Target, an archaeal UPF0033 domain-containing protein: MSDTYKLECFGLVCPMPVAKTKKELQKMNSGDILIVKGDFGEAAENIKRYVEKHGGEIVKHKVEGDNYYLKIKKL

Starting binder, a nanobody: QVQLQESGGGLVQAGGSLRLSCAASGNPVSRYVMGWYRQAPGKEREFVAGIDDDDTYYADSVKGRFTISRDNAKNTVYLQMNSLKPEDTAVYYCAAFSLDVVGSYWGQGTQVTVSS

The two are predicted to dock like this:
């Protein structure tokens, strides 16, 4: 059974959302899920680029204005 | 807990290069996520580049032109700026962020002016 982790990045500016995402992924095992939410849309693109290069998959990506939701599977 | 001082700014022609330095004291730069930010007159401060261990991050407007680096022995972070454009004109700030405690430490800034 995989574990689900949650990270909220509201009020954070770059590069802190991607840096925190990196730290969470380092704690996780293959197959685990990380949910990341925040309110600075540019951060979502940085997170996506980081994840796809570092052993993760973006399972879901929702953006509404500057708010974002990312569902990430660690591979 | 960490104090930051930028240097290396100045006047340069478009297409030129500058290297900014951010010297830190009080704590090692390796404890922080380090970043460069800039603020042009009448504009909000914007992210330029960041470094966390060996991972680097860039604003789209500077990718391929700017390189952030860190020298832990000198406790200094650098921003190598190449192919400078007039729109790069701004005060550049170095900042340190802790992952464990919400908060940031900022330098006083260094002026970069790119003439056409």
């Amino acid at each position: 059974m995989s574990d689900t982790y949650k990270l909220e990045c509201f009020g954070l500016v770059c590069p802190m959302p991607v840096a925190k995402t990196k730290k969470e992924l380092q704690k996780m095992n293959s197959g685990d899920i990380l949910i990341v939410k925040g309110d600075f849309g540019e951060a979502a693109e940085n997170i996506k680029r980081y994840v796809e290069k570092h052993g993760g998959e973006i399972v879901k990506h929702k953006v509404e204005g500057d708010n974002y939701y990312l569902k990430i599977k660690k591979l | 807990q960490v104090q930051l001082q930028e240097s290396g700014g100045g006047l340069v022609q478009a297409g030129g290069s500058l290297r900014l330095s951010c010297a830190a004291s009080g704590n090692p730069v390796s404890r922080y996520v380090m970043g460069w930010y800039r603020q042009a007159p009448g504009k909000e401060r914007e992210f330029v580049a960041g470094i966390d261990d060996d991972d680097t991050y860039y604003a789209d407007s500077v990718k391929g032109r700017f390189t952030i680096s860190r020298d832990n022995a000198k406790n200094t972070v650098y921003l190598q700026m190449n192919s400078l454009k007039p729109e790069d004109t701004a005060v550049y700030y170095c900042a340190a962020f802790s992952l464990d405690v919400v908060g940031s430490y900022w330098g006083q800034g260094t002026q970069v002016t790119v003439s056409s």

The site on the target combines a hydrophobic patch (Val13, Cys14 and Pro15 in a loop; Met16, Val18 and Ala19 in a helix) with the positively charged Lys20, Lys22 and Lys23. Helical Asn46 and Tyr50 and the loop residue His54 complete it. Residues are numbered sequentially along each chain, without an antibody numbering scheme. All structures and binding changes here are computed predictions, with no measurement to confirm them.

Each design is compared with the baseline, the best design so far.

## Design 1: Phe97His

Is Phe97His expected to increase the binder's affinity for the target? Yes, an increase is expected. In CDR3, histidine rests against target Met16 just as phenylalanine does, while binder Leu99 loses its contact with target Lys23. A smaller, more polar ring may suit this spot, but the contacts do not explain the gain. His97 joins the baseline.

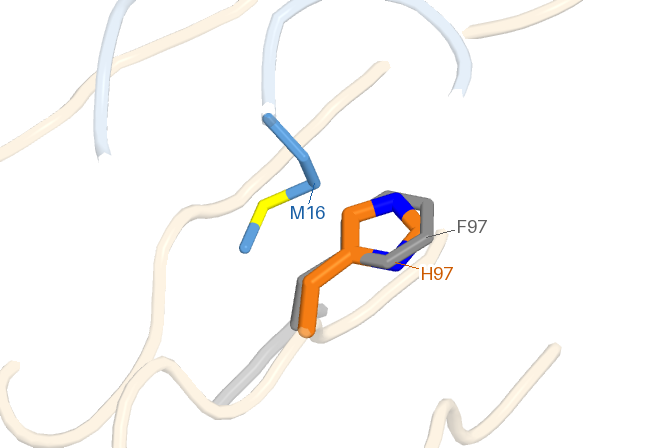
Phe97His beside target Met16, with the old side chain in gray, the new one in orange and the target's residues in blue. In every panel, a dashed line is a polar contact in that particular model; the text counts only contacts that most of the models share.

## Design 2: Ser98Asp

Would you keep the Ser98Asp variant or drop it? Drop it; predicted binding suffers badly. This CDR3 serine only grazes target Met16, yet with aspartate the binder cannot be placed reliably on the target. So marginal a contact offers no clear reason for the loss.

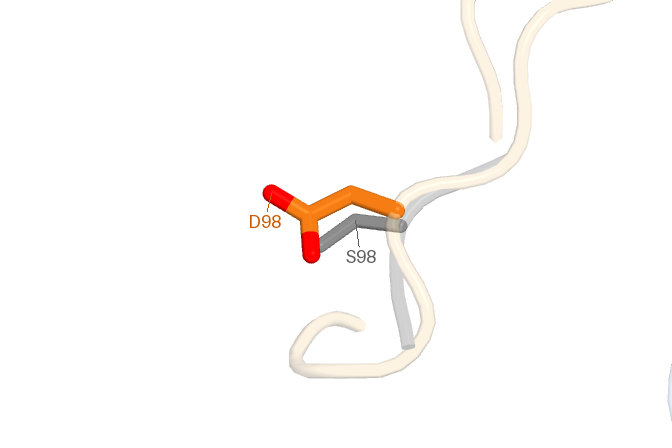
Ser98Asp laid onto the baseline's pose, with no target residue near enough to draw.

## Design 3: Asp52Tyr + Tyr57Leu

Is predicted binding lower or higher after Asp52Tyr + Tyr57Leu? Higher. In CDR2, Asp52 holds target Lys22 through a salt bridge and a backbone hydrogen bond. Tyr52 gives these up and lies across target Pro15, Val18, Ala19 and Lys22. Position 57 keeps its contact with target Pro15 and trades Val18 for Asn46, while binder Tyr37 gains a contact with target Val13.

Covering the hydrophobic patch with a ring plausibly outweighs the lost charge pair, although this design cannot separate the two replacements. Both enter the baseline.

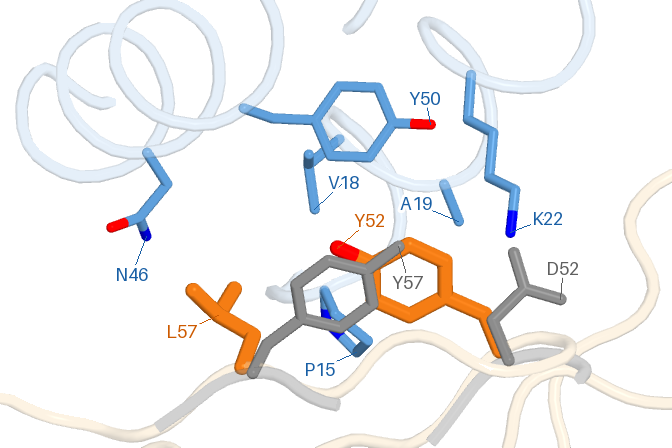
Asp52Tyr + Tyr57Leu with target Pro15, Val18, Ala19, Lys22, Asn46 and Tyr50.

## Design 4: Ser98Asp

Is Ser98Asp expected to increase the affinity of this new baseline? No; essentially no change is expected. Aspartate, like serine, merely brushes target Met16. The earlier penalty thus seems to depend on the rest of the binder, in a way the contacts do not reveal. The baseline keeps Ser98.

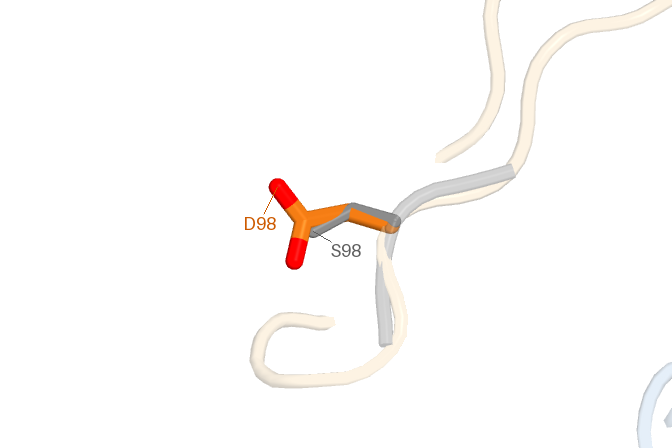
Ser98Asp, with no target residue close enough to show.

## Design 5: Tyr52Val + Leu57Val

Would you keep Tyr52Val + Leu57Val or drop it? Drop it; modelled binding suffers. Val52 still touches target Pro15, Val18 and Ala19 but falls short of Lys22, and Val57 keeps leucine's partners. Binder Asp55 gains a hydrogen bond to target His54 but stops packing against Lys22. Binder Tyr37 loses target Val13, and binder Leu99 loses its backbone hydrogen bond to target Lys20. The shorter side chains probably loosen the overall fit, though neither can be blamed alone.

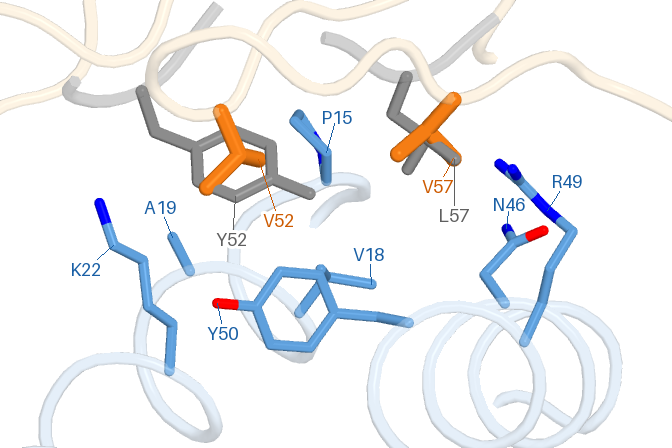
Tyr52Val + Leu57Val among target Pro15, Val18, Ala19, Lys22, Asn46, Arg49 and Tyr50.

## Design 6: Asp55Lys + Leu57Asn

Is computed binding lower or higher after Asp55Lys + Leu57Asn? Much lower. In the baseline's CDR2, Asp55 forms a salt bridge with target Lys22 and Leu57 sits against target Pro15 and Asn46. The variant has no trustworthy bound arrangement. Repulsion between the lysines, a polar amide in place of a hydrophobic side chain, or both could be responsible.

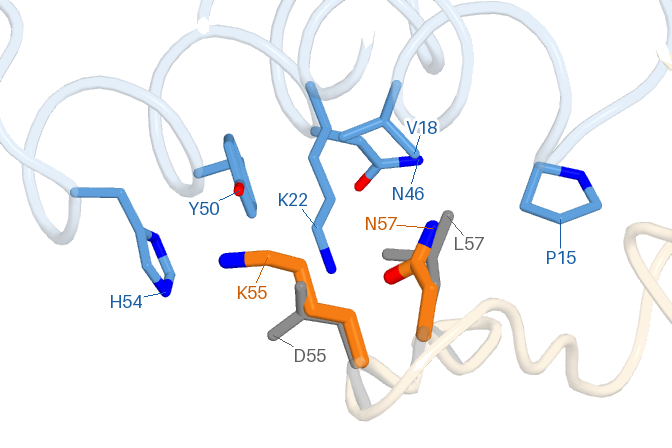
Asp55Lys + Leu57Asn overlaid on the baseline's pose, with target Pro15, Val18, Lys22, Asn46, Tyr50 and His54.

## Design 7: Tyr52Ala

Is Tyr52Ala expected to increase affinity? No; a large decrease is expected. Where the ring spans target Pro15, Val18, Ala19 and Lys22, alanine's methyl group leaves only a faint touch on Lys22. Binder Asp55 also loses its packing against that lysine. This single replacement suggests that the surface covered by Tyr52 is central to the interface.

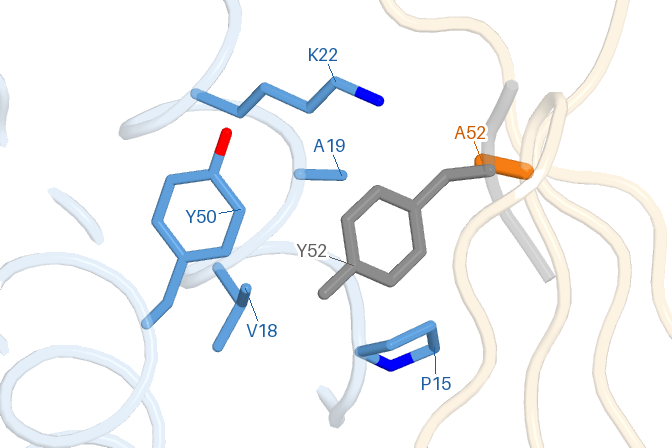
Tyr52Ala facing target Pro15, Val18, Ala19, Lys22 and Tyr50.

## Design 8: Asp55Gly

Would you keep the Asp55Gly variant or drop it? Drop it; predicted binding falls sharply. Aspartate both leans on target Lys22 and pairs with its charge, whereas glycine makes no lasting contact with the target. The lost salt bridge is the likely cause, and a floppier loop may add to the cost.

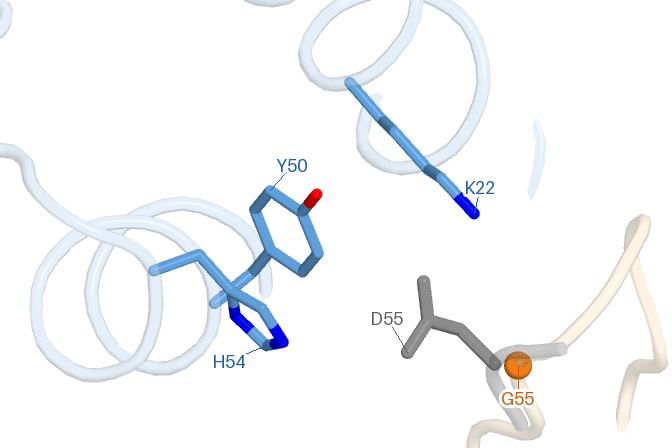
Asp55Gly near target Lys22, Tyr50 and His54.

## Design 9: Asp53Gly

Is modelled binding lower or higher after Asp53Gly? Higher. Asp53, also in CDR2, packs against target Lys22 and forms a salt bridge with it, while glycine hardly reaches it. Binder Tyr52 now gains a backbone hydrogen bond to Lys22, and binder Asp55 keeps its salt bridge but loses its packing there.

With Asp55 already pairing the lysine, a second carboxylate may be dispensable, and glycine may let the backbone settle into a better position. Gly53 is carried into the baseline.

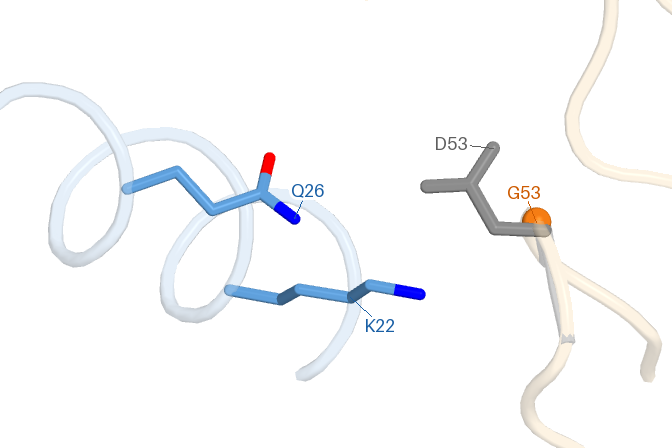
Asp53Gly beside target Lys22 and Gln26.

## Design 10: Tyr52Phe

Is Tyr52Phe expected to increase affinity? No; it is expected to stay about the same. Phenylalanine keeps the packing against target Pro15, Val18, Ala19 and Lys22, along with the backbone hydrogen bond. Binder Asp55 picks up packing against target Lys22 and Tyr50, and binder Leu99 shifts from target Lys23 to Met16. The ring appears to do the work, with little help from the hydroxyl. Tyr52 stays in the baseline.

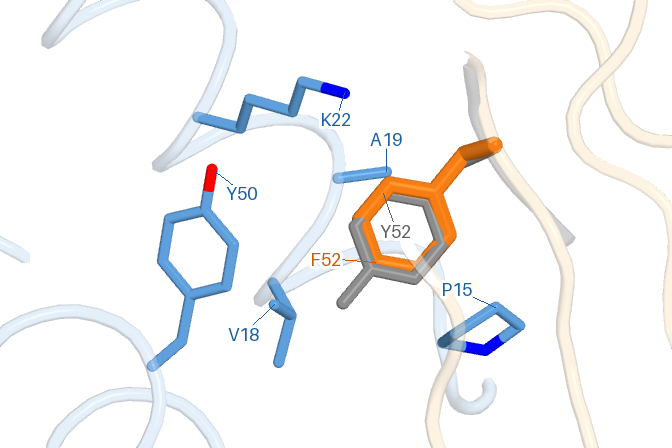
Tyr52Phe with target Pro15, Val18, Ala19, Lys22 and Tyr50.

## Design 11: Leu57Tyr

Would you keep or drop Leu57Tyr, which restores the starting residue? Drop it; computed binding suffers greatly. Tyr57 touches target Pro15 and Val18 in place of Pro15 and Asn46, and binder Tyr52 loses both Pro15 and Val18. Binder Tyr37 also loses target Val13, although binder Leu99 gains target Met16. The two tyrosines in CDR2 seem to compete for one patch, where leucine leaves room for the ring at 52.

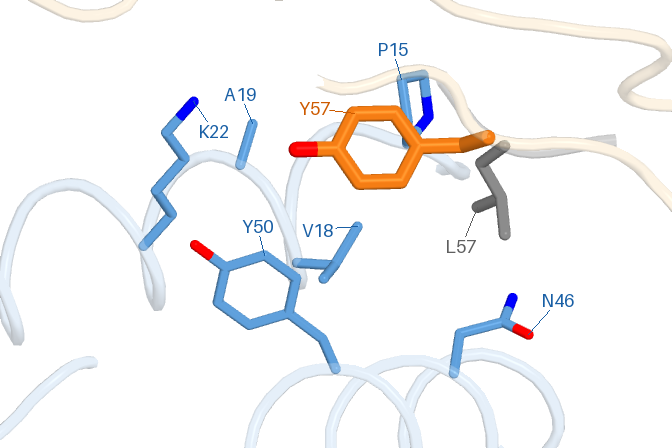
Leu57Tyr with target Pro15, Val18, Ala19, Lys22, Asn46 and Tyr50.

## Design 12: Leu57Lys

Is predicted binding lower or higher after Leu57Lys? Much lower. Leucine fits against target Pro15 and Asn46, but with lysine no dependable complex emerges. A charged group is probably costly to bury beside the proline, especially a positive one at a site already rich in lysines.

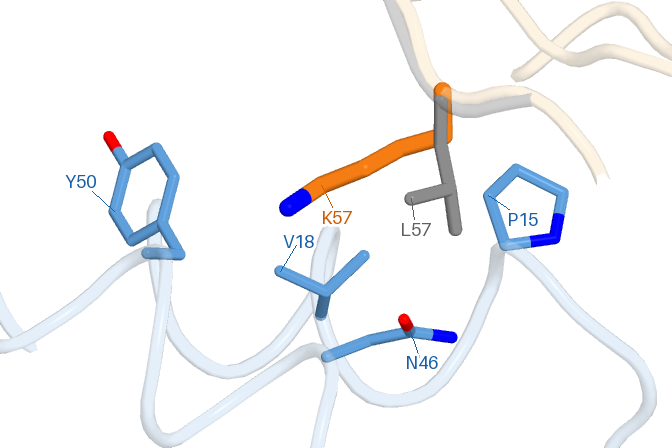
Leu57Lys placed on the baseline's pose, with target Pro15, Val18, Asn46 and Tyr50.

## Design 13: Val33Tyr + Leu57Val

Is Val33Tyr + Leu57Val expected to increase affinity? No; a steep decrease is expected. Val33 in CDR1 nestles against target Pro15, Met16 and Ala19, and Leu57 meets Pro15 and Asn46. The variant finds no convincing position on the target. Tyrosine may be too bulky for valine's space, but Leu57Val, also part of design 5, could share the blame.

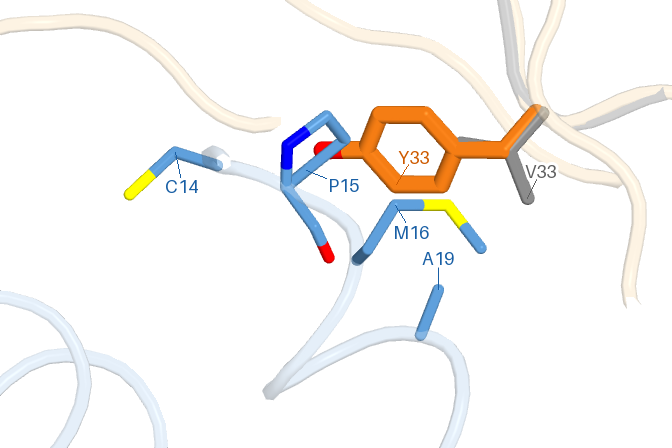
Val33Tyr superimposed on the baseline's pose, with target Cys14, Pro15, Met16 and Ala19.

## Design 14: Tyr52Leu + Asp55Gln

Would you keep Tyr52Leu + Asp55Gln or drop it? Drop it; modelled binding weakens severely. Leu52 retains target Pro15, Val18 and Ala19 and the backbone hydrogen bond to Lys22, but no longer packs along that lysine. Gln55 gives up the salt bridge for packing and a hydrogen bond with target His54, and binder Tyr37 loses target Val13. Both replacements loosen the hold on Lys22, and His54 seems a poor substitute.

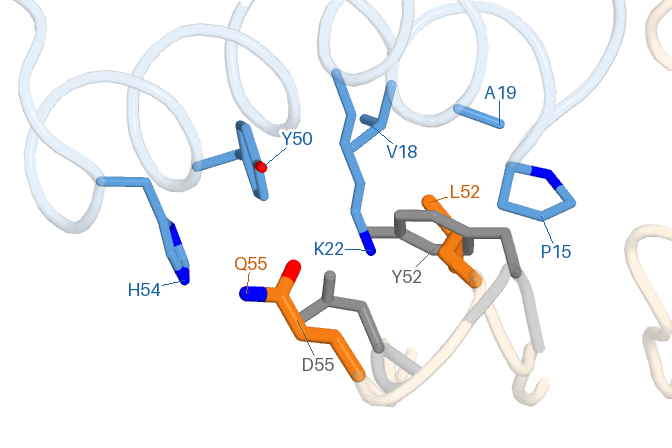
Tyr52Leu + Asp55Gln with target Pro15, Val18, Ala19, Lys22, Tyr50 and His54.

## Design 15: Tyr52Asp

Is computed binding lower or higher after Tyr52Asp? Lower. The original aspartate regains its salt bridge with target Lys22 and keeps the packing and backbone hydrogen bond there, but leaves Pro15, Val18 and Ala19. Binder Leu99 gains target Met16 and loses its backbone hydrogen bond to target Lys20. The charge pair apparently repays only part of the lost hydrophobic contact.

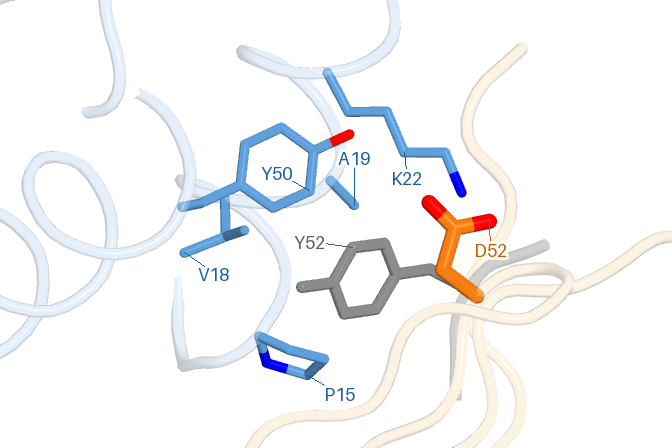
Tyr52Asp opposite target Pro15, Val18, Ala19, Lys22 and Tyr50.

## Design 16: Tyr52Asn

Is Tyr52Asn expected to increase affinity? No; a large decrease is expected. Of tyrosine's contacts, only the backbone hydrogen bond to target Lys22 survives, while binder Leu99 again gains target Met16. Asparagine offers neither the ring's broad surface nor aspartate's charge, which may explain why it costs more than the similarly sized aspartate.

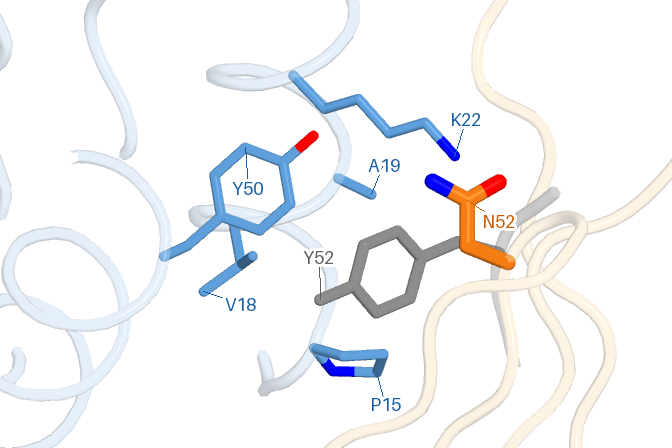
Tyr52Asn with target Pro15, Val18, Ala19, Lys22 and Tyr50.

## What this target wants

The best design overall is design 9, carrying Asp52Tyr + Asp53Gly + Tyr57Leu + Phe97His. It is predicted to bind far better than the starting nanobody, with moderate confidence in the modelled interface.

Its sequence: QVQLQESGGGLVQAGGSLRLSCAASGNPVSRYVMGWYRQAPGKEREFVAGIYGDDTLYADSVKGRFTISRDNAKNTVYLQMNSLKPEDTAVYYCAAHSLDVVGSYWGQGTQVTVSS

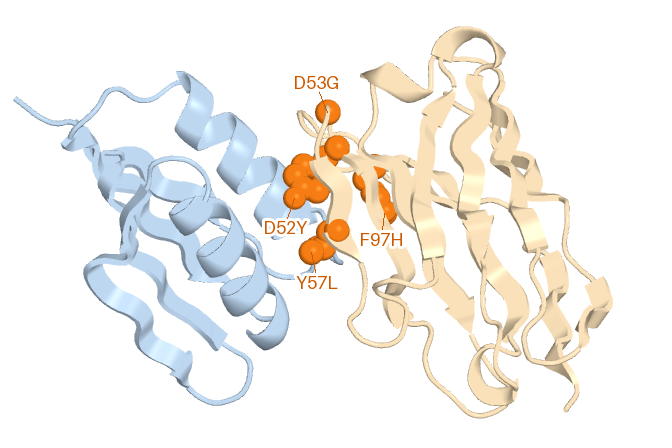
The whole final complex, with the target in pale blue, the binder in pale orange and side chains that differ from the start as orange spheres.

The predictions favor a binder that covers the hydrophobic patch around target Pro15 while holding target Lys22. In CDR2, that means an aromatic ring at 52, either tyrosine or phenylalanine, with leucine beside it at 57, aspartate at 55 for the salt bridge, and glycine at 53. In CDR3, histidine is favored over phenylalanine at 97, against target Met16.

Unchanged binder residues complete the modelled interface. Val33 and the framework residues Tyr37 and Phe47 together cover target Val13 through Met16, Leu99 meets target Ala19, Lys20 and Lys23, and Asp100 pairs with Lys23. None is replaced on its own, so their best side chains remain open.

The predictions disfavor small or polar nonaromatic residues at binder position 52, loss of the carboxylate at 55, lysine or a competing tyrosine at 57, and possibly extra bulk at 33. Aspartate at 98 is neutral at best. Although the site is rich in lysines, close hydrophobic packing with a well-placed carboxylate is predicted to serve better than surrounding target Lys22 with negative charge.